Mutations in a minibinder against an Ostreibacterium oceani UPF0033 protein

The starting design was a 66-residue helical minibinder directed at the UPF0033 domain-containing protein of Ostreibacterium oceani.

Target: MPHAAETQTEPHCEPLCDGQATPFADETITEIVDARGLICPLPVLKTRLALSTMQSGQCVQVMATDATSQDDMPVFAELTGHTLRKKTTLHENGQAVFVYLFEAK

Starting binder: SEVEEEMVELIREFFERMRRNPEKLSKAIINFMRRLIRYFFENPPSEETIRLMIENVRDVIAILDQ

Predicted complex (target, then binder):
Amino acid sequence: MPHAAETQTEPHCEPLCDGQATPFADETITEIVDARGLICPLPVLKTRLALSTMQSGQCVQVMATDATSQDDMPVFAELTGHTLRKKTTLHENGQAVFVYLFEAK
Amino acid sequence: SEVEEEMVELIREFFERMRRNPEKLSKAIINFMRRLIRYFFENPPSEETIRLMIENVRDVIAILDQ
């Protein structure tokens, strides 16, 4: 049983999300890279590190808040041959979170 | 360190090649490289981080050498 949270805020029908935000529900994700709060080039470097341990065809989900990641992630895919399969933007507490799905080459 | 010296040498090679054939790189790649190089000098990175940076710089140099 999860901790009974003493709430000052309404849960608003949000299910308990134990840190898994997965906008790509139809994809099999091998690893999640949390790069929120990190600035360029760190989101790309963490993505490269995760992909370096993966087999061809496996996918990683990457989360970033630095807006320059929107330019950098396509560059990284182009440079390495990994596939940027999907991209979406979520909002957490009024802050944009850019979410990327990479498939290992 | 060895990895720091390798990174400095690769940065030098990148600029030499860029000066000769700047049209081979998109603006997006050039902007990424500028931010990466700035981060390297302003934020003493770990050896692991430098190795990842080196991999990215080598990929860009390979485009310039095509």

All structures and binding effects described here were computed, and none has been tested by experiment.

The binder met the target with its second and third helices. Helix 2 laid I29, F32, L36 and Y39 across a largely nonpolar surface that included the target's C40, P41, L42 and V75, while binder R35 formed a salt bridge with target D72. On helix 3, L52 and M53 rested against target L45, V60 met target L79, and E55 and D59 paired with target R48.

Step 1. A28→D, in binder helix 2, caused a large predicted loss. The alanine had only grazed target V75, and the aspartate variant could not be placed reliably. A charge beside this nonpolar residue may be costly to shield from water. The starting design remained the current lead.

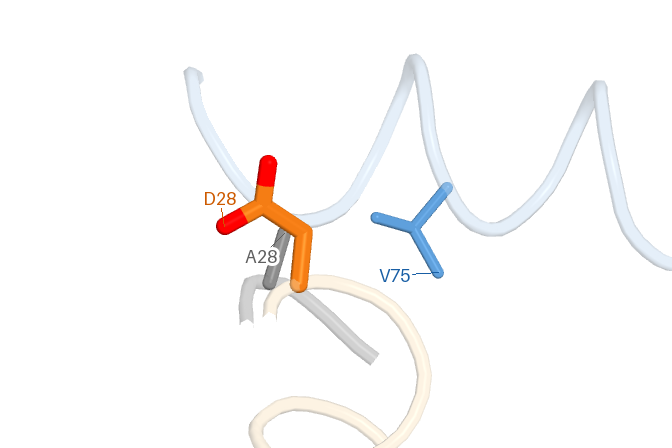
A28→D beside target V75, with the old side chain gray, the new one orange and target residues blue. These views use one predicted model apiece and draw its polar contacts as dashes; the text counts only contacts that most of the models share.

Step 2. With L52→F in helix 3, predicted affinity fell sharply. The leucine had nestled against target L45 and L49, whereas phenylalanine left the binding arrangement uncertain. Both are hydrophobic, so the larger, rigid ring was probably a poor fit.

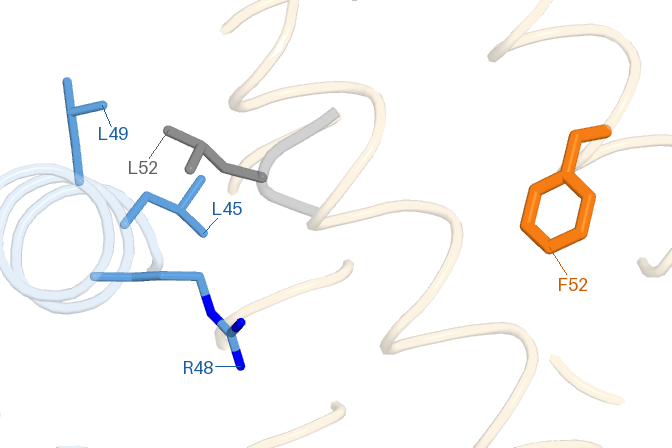
L52→F overlaid on the earlier pose, with target L45, R48 and L49.

Step 3. E48→V, also in helix 3, was predicted to be highly damaging. The glutamate had made only glancing contact with target L49, and the valine variant had no dependable placement. So marginal a contact does not explain so large an effect.

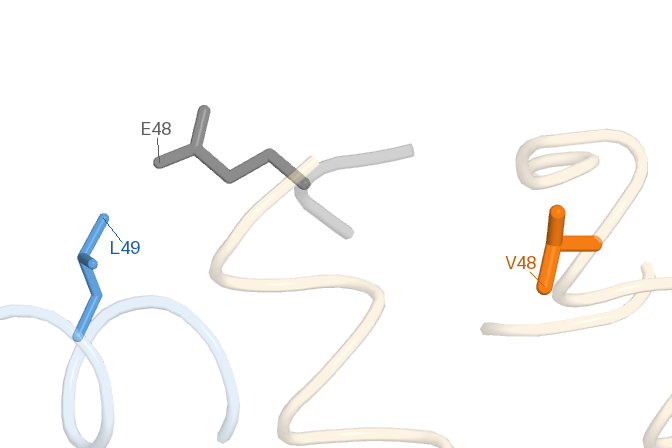
E48→V overlaid on the earlier pose, near target L49.

Step 4. T49→E brought a large predicted gain. Threonine at this helix 3 position had hardly reached target L45, while glutamate lay against target L42. The longer side chain plausibly offered its methylene groups to the leucine while keeping its charged tip in water. This variant became the current lead.

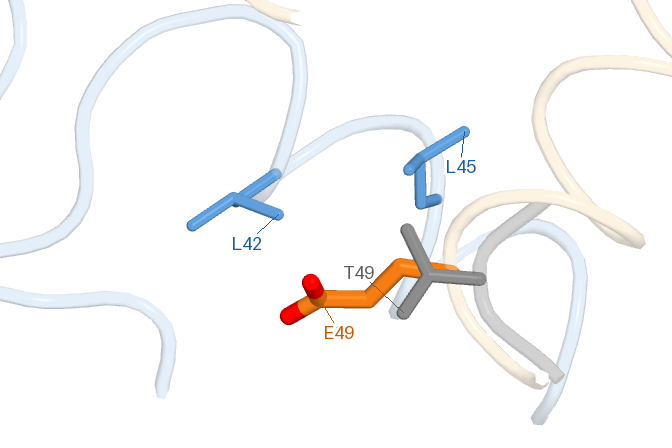
T49→E with target L42 and L45.

Step 5. After R35→M in helix 2, the modelled interface deteriorated severely. Arginine had touched target C40 and T68 and formed the salt bridge with D72, but methionine kept only the C40 contact. It could apparently imitate the arginine's nonpolar stem but not its charged end.

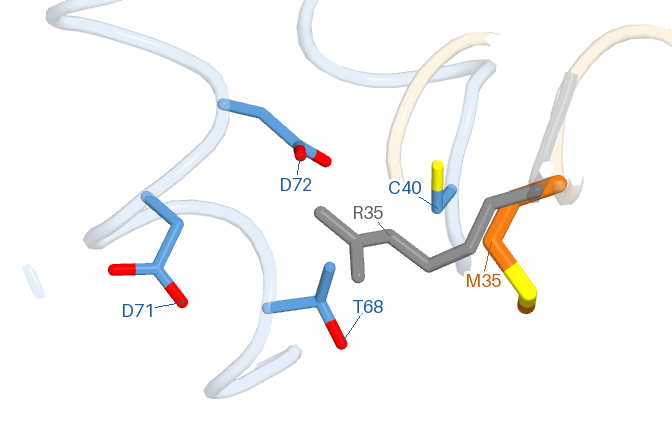
R35→M with target C40, T68, D71 and D72.

Step 6. F32→I greatly reduced predicted binding. The phenylalanine sat centrally on helix 2, spanning target C40, P41, V44, D72 and V75, and its replacement yielded no trustworthy complex. The smaller, branched isoleucine probably could not cover the same area as the flat ring.

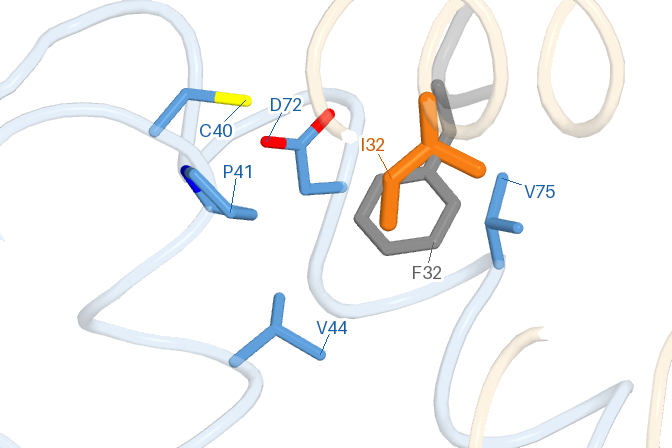
F32→I among target C40, P41, V44, D72 and V75.

Step 7. For L52→I, the predicted loss was large. Isoleucine kept the contacts with target L45 and L49 and added R48, but binder F32 lost touch with target P41. Moving the side-chain branch closer to the backbone may have altered how the helices were seated. Together with step 2, this suggested that the site needs leucine's particular shape.

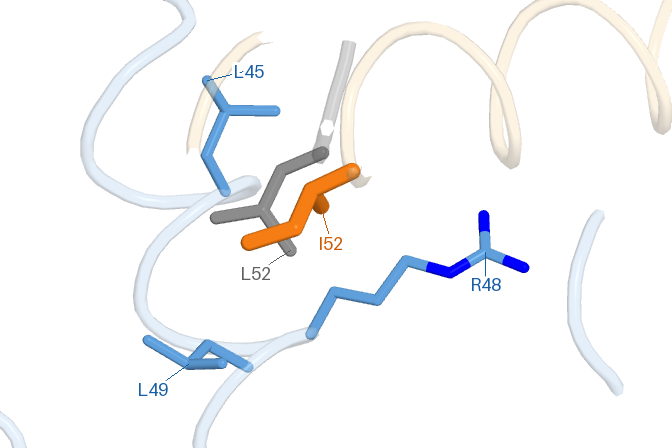
L52→I with target L45, R48 and L49.

Step 8. Predicted affinity dropped steeply with R35→N. Like methionine, asparagine retained target C40 while giving up T68 and the salt bridge to D72. A short, neutral polar group seemed no substitute for arginine's reach and charge.

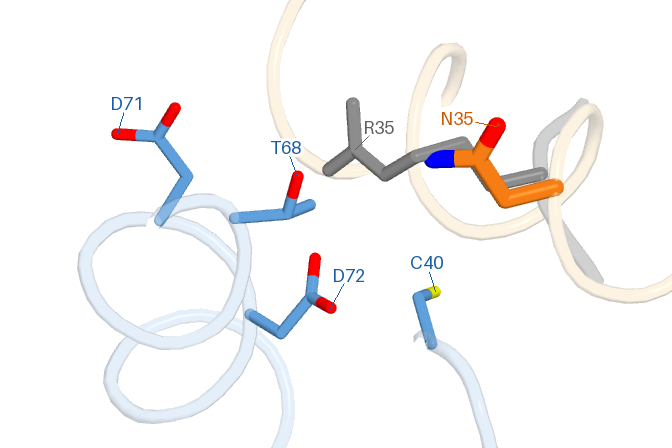
R35→N with target C40, T68, D71 and D72.

Step 9. E48→Q improved predicted binding. Glutamine brushed target L49 just as glutamate had, so the contacts offered no explanation. Removing a negative charge next to the binder's new E49 may have helped, although neutral valine had fared badly before E49 was present. The current lead now carried T49→E/E48→Q.

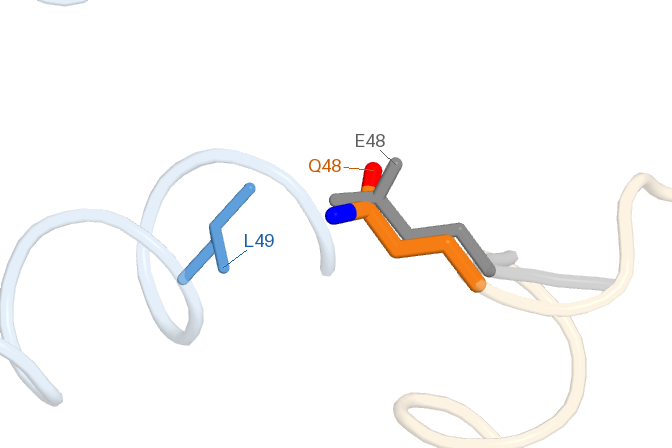
E48→Q near target L49.

Step 10. Q48→T was predicted to be tolerated, with essentially no change. Threonine made no persistent contact with the target, suggesting that glutamine's light touch on target L49 mattered little. Because threonine and valine are similar in shape, polarity may count for more here, though the two were tried in different backgrounds. The current lead kept Q48.

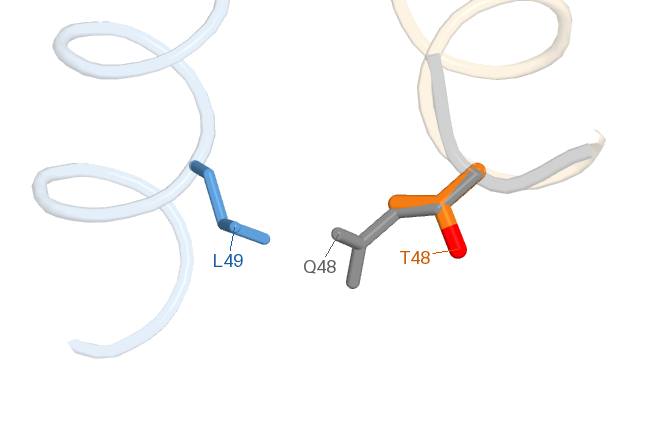
Q48→T near target L49.

Step 11. The modelled interface improved with P45→Y, in the loop joining binder helices 2 and 3. Neither residue held a steady contact with the target, but binder M53 gained one with target P41. The effect was probably indirect, with the loss of proline's backbone constraint perhaps letting helix 3 settle differently. Y45 joined the current lead.

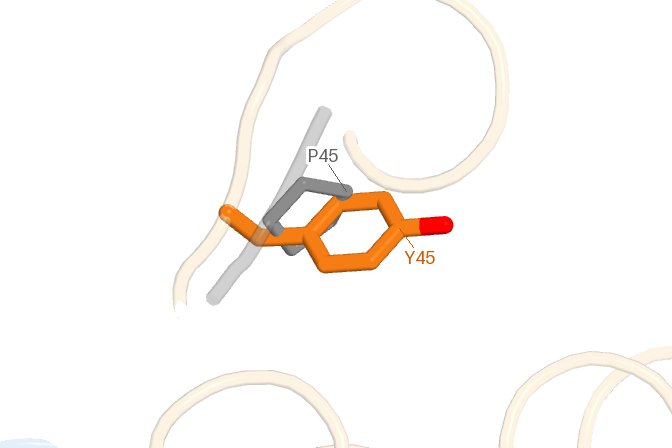
P45→Y, with no target residue close enough to be drawn.

Step 12. I63→R, near the end of helix 3, produced a large predicted loss. Isoleucine had just skimmed target L79, while arginine lay against target E78, forming a salt bridge and a hydrogen bond to its backbone. Binder F32, Y39 and Y45 gained contacts with target L79, C40 and L42, respectively. However, binder I29 left target V75, and F32 left target C40 and V44. The new pairing at the edge appeared to come at the expense of central packing.

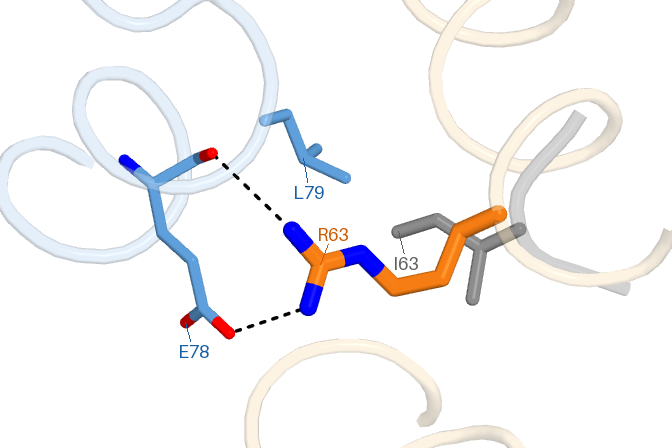
I63→R with target E78 and L79.

Step 13. Predicted binding was much reduced by M53→F in helix 3. Methionine had bridged target P41 and L45, and phenylalanine held only L45. Binder F32 exchanged target C40 for L79, and binder E49 lost target L42. The stiff ring probably displaced neighbouring contacts that a flexible chain could accommodate.

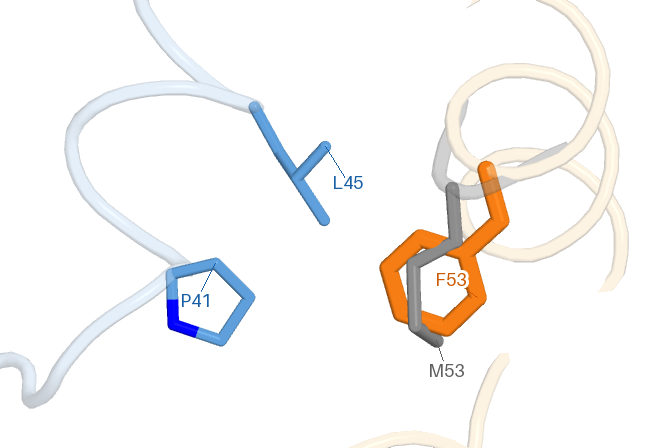
M53→F with target P41 and L45.

Step 14. With Y39→N in helix 2, predicted affinity fell. Tyrosine had covered target I39, P41 and L42, whereas asparagine made a hydrogen bond to the backbone of target C40. Binder Y45 picked up target L42 and binder N56 met target R48, but these additions apparently did not make up for the lost aromatic surface.

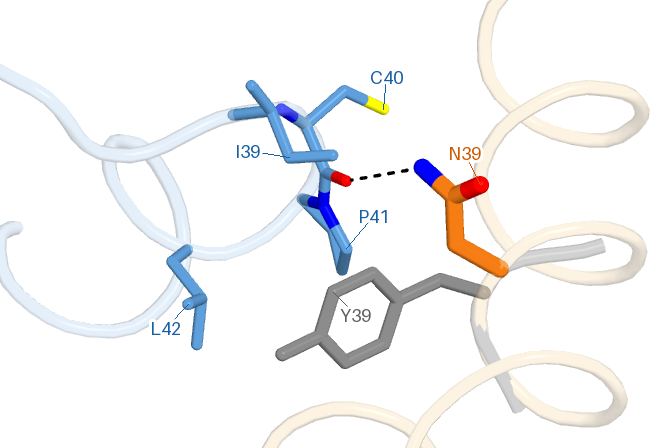
Y39→N with target I39, C40, P41 and L42.

Step 15. R35→I was predicted to be severely damaging. Arginine's contacts with target C40, T68 and D72 gave way to a complex with no well-defined arrangement. Isoleucine, like methionine and asparagine, cannot form a salt bridge, and that shared deficit was the likeliest reason for all three results.

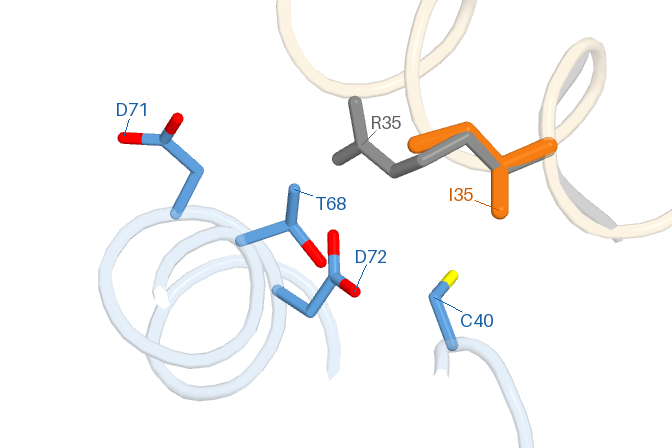
R35→I overlaid on the earlier pose, with target C40, T68, D71 and D72.

Step 16. E49→M led to a large predicted loss. Glutamate had by now come to rest on both target L42 and L45, but methionine made no lasting contact and the binder shifted. Its N-terminal E2, V3 and E6 met target L49, L45 and R48, respectively, while binder F32 lost target C40 and binder Y39 lost target I39 and L42. Length alone was evidently insufficient, and glutamate's charged end may have helped to maintain the original orientation.

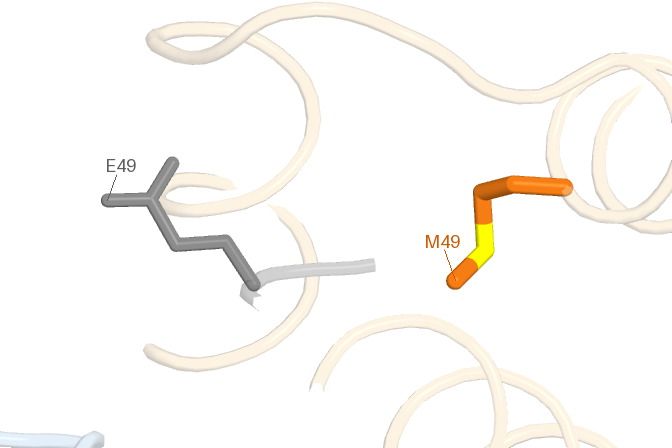
E49→M with the old binder overlaid on the new pose and no target residue close enough to be drawn.

The best design was the one reached at step 11, carrying P45→Y/E48→Q/T49→E. Its predicted binding was greatly improved over the start, and its interface was modelled with confidence.

Final binder: SEVEEEMVELIREFFERMRRNPEKLSKAIINFMRRLIRYFFENPYSEQEIRLMIENVRDVIAILDQ

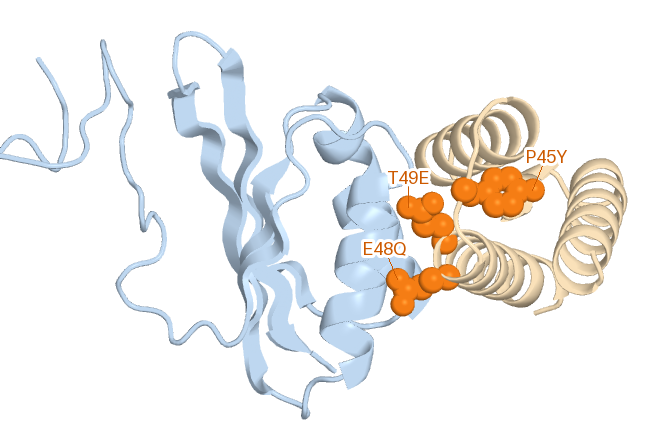
The final complex, with the target pale blue, the binder pale orange and the side chains that differ from the start shown as orange spheres.

For this target, the predictions favor a closely fitted nonpolar centre flanked by charge pairs. On helix 2, they favor aromatic rings at binder 32, over target C40, P41, V44 and V75, and at binder 39, over target I39, P41 and L42. Binder 35 is best left as arginine, facing target D72. On helix 3, they favor leucine at 52 against target L45 and L49, flexible methionine at 53 against target P41 and L45, and glutamate at 49 along target L42 and L45. At the margins, a neutral polar residue suits binder 48, and tyrosine is preferred to proline at binder 45.

The final model also has binder E55, N56 and D59 making polar contacts with target R48, and binder I29, L36 and V60 supplying nonpolar packing, although none of these was varied. The predictions argue against aspartate at binder 28, valine at 48, methionine at 49, isoleucine at 52, phenylalanine at 52 or 53, and arginine at 63. More generally, they disfavor adding a hydrogen bond or salt bridge at the cost of packing around target C40 to L45.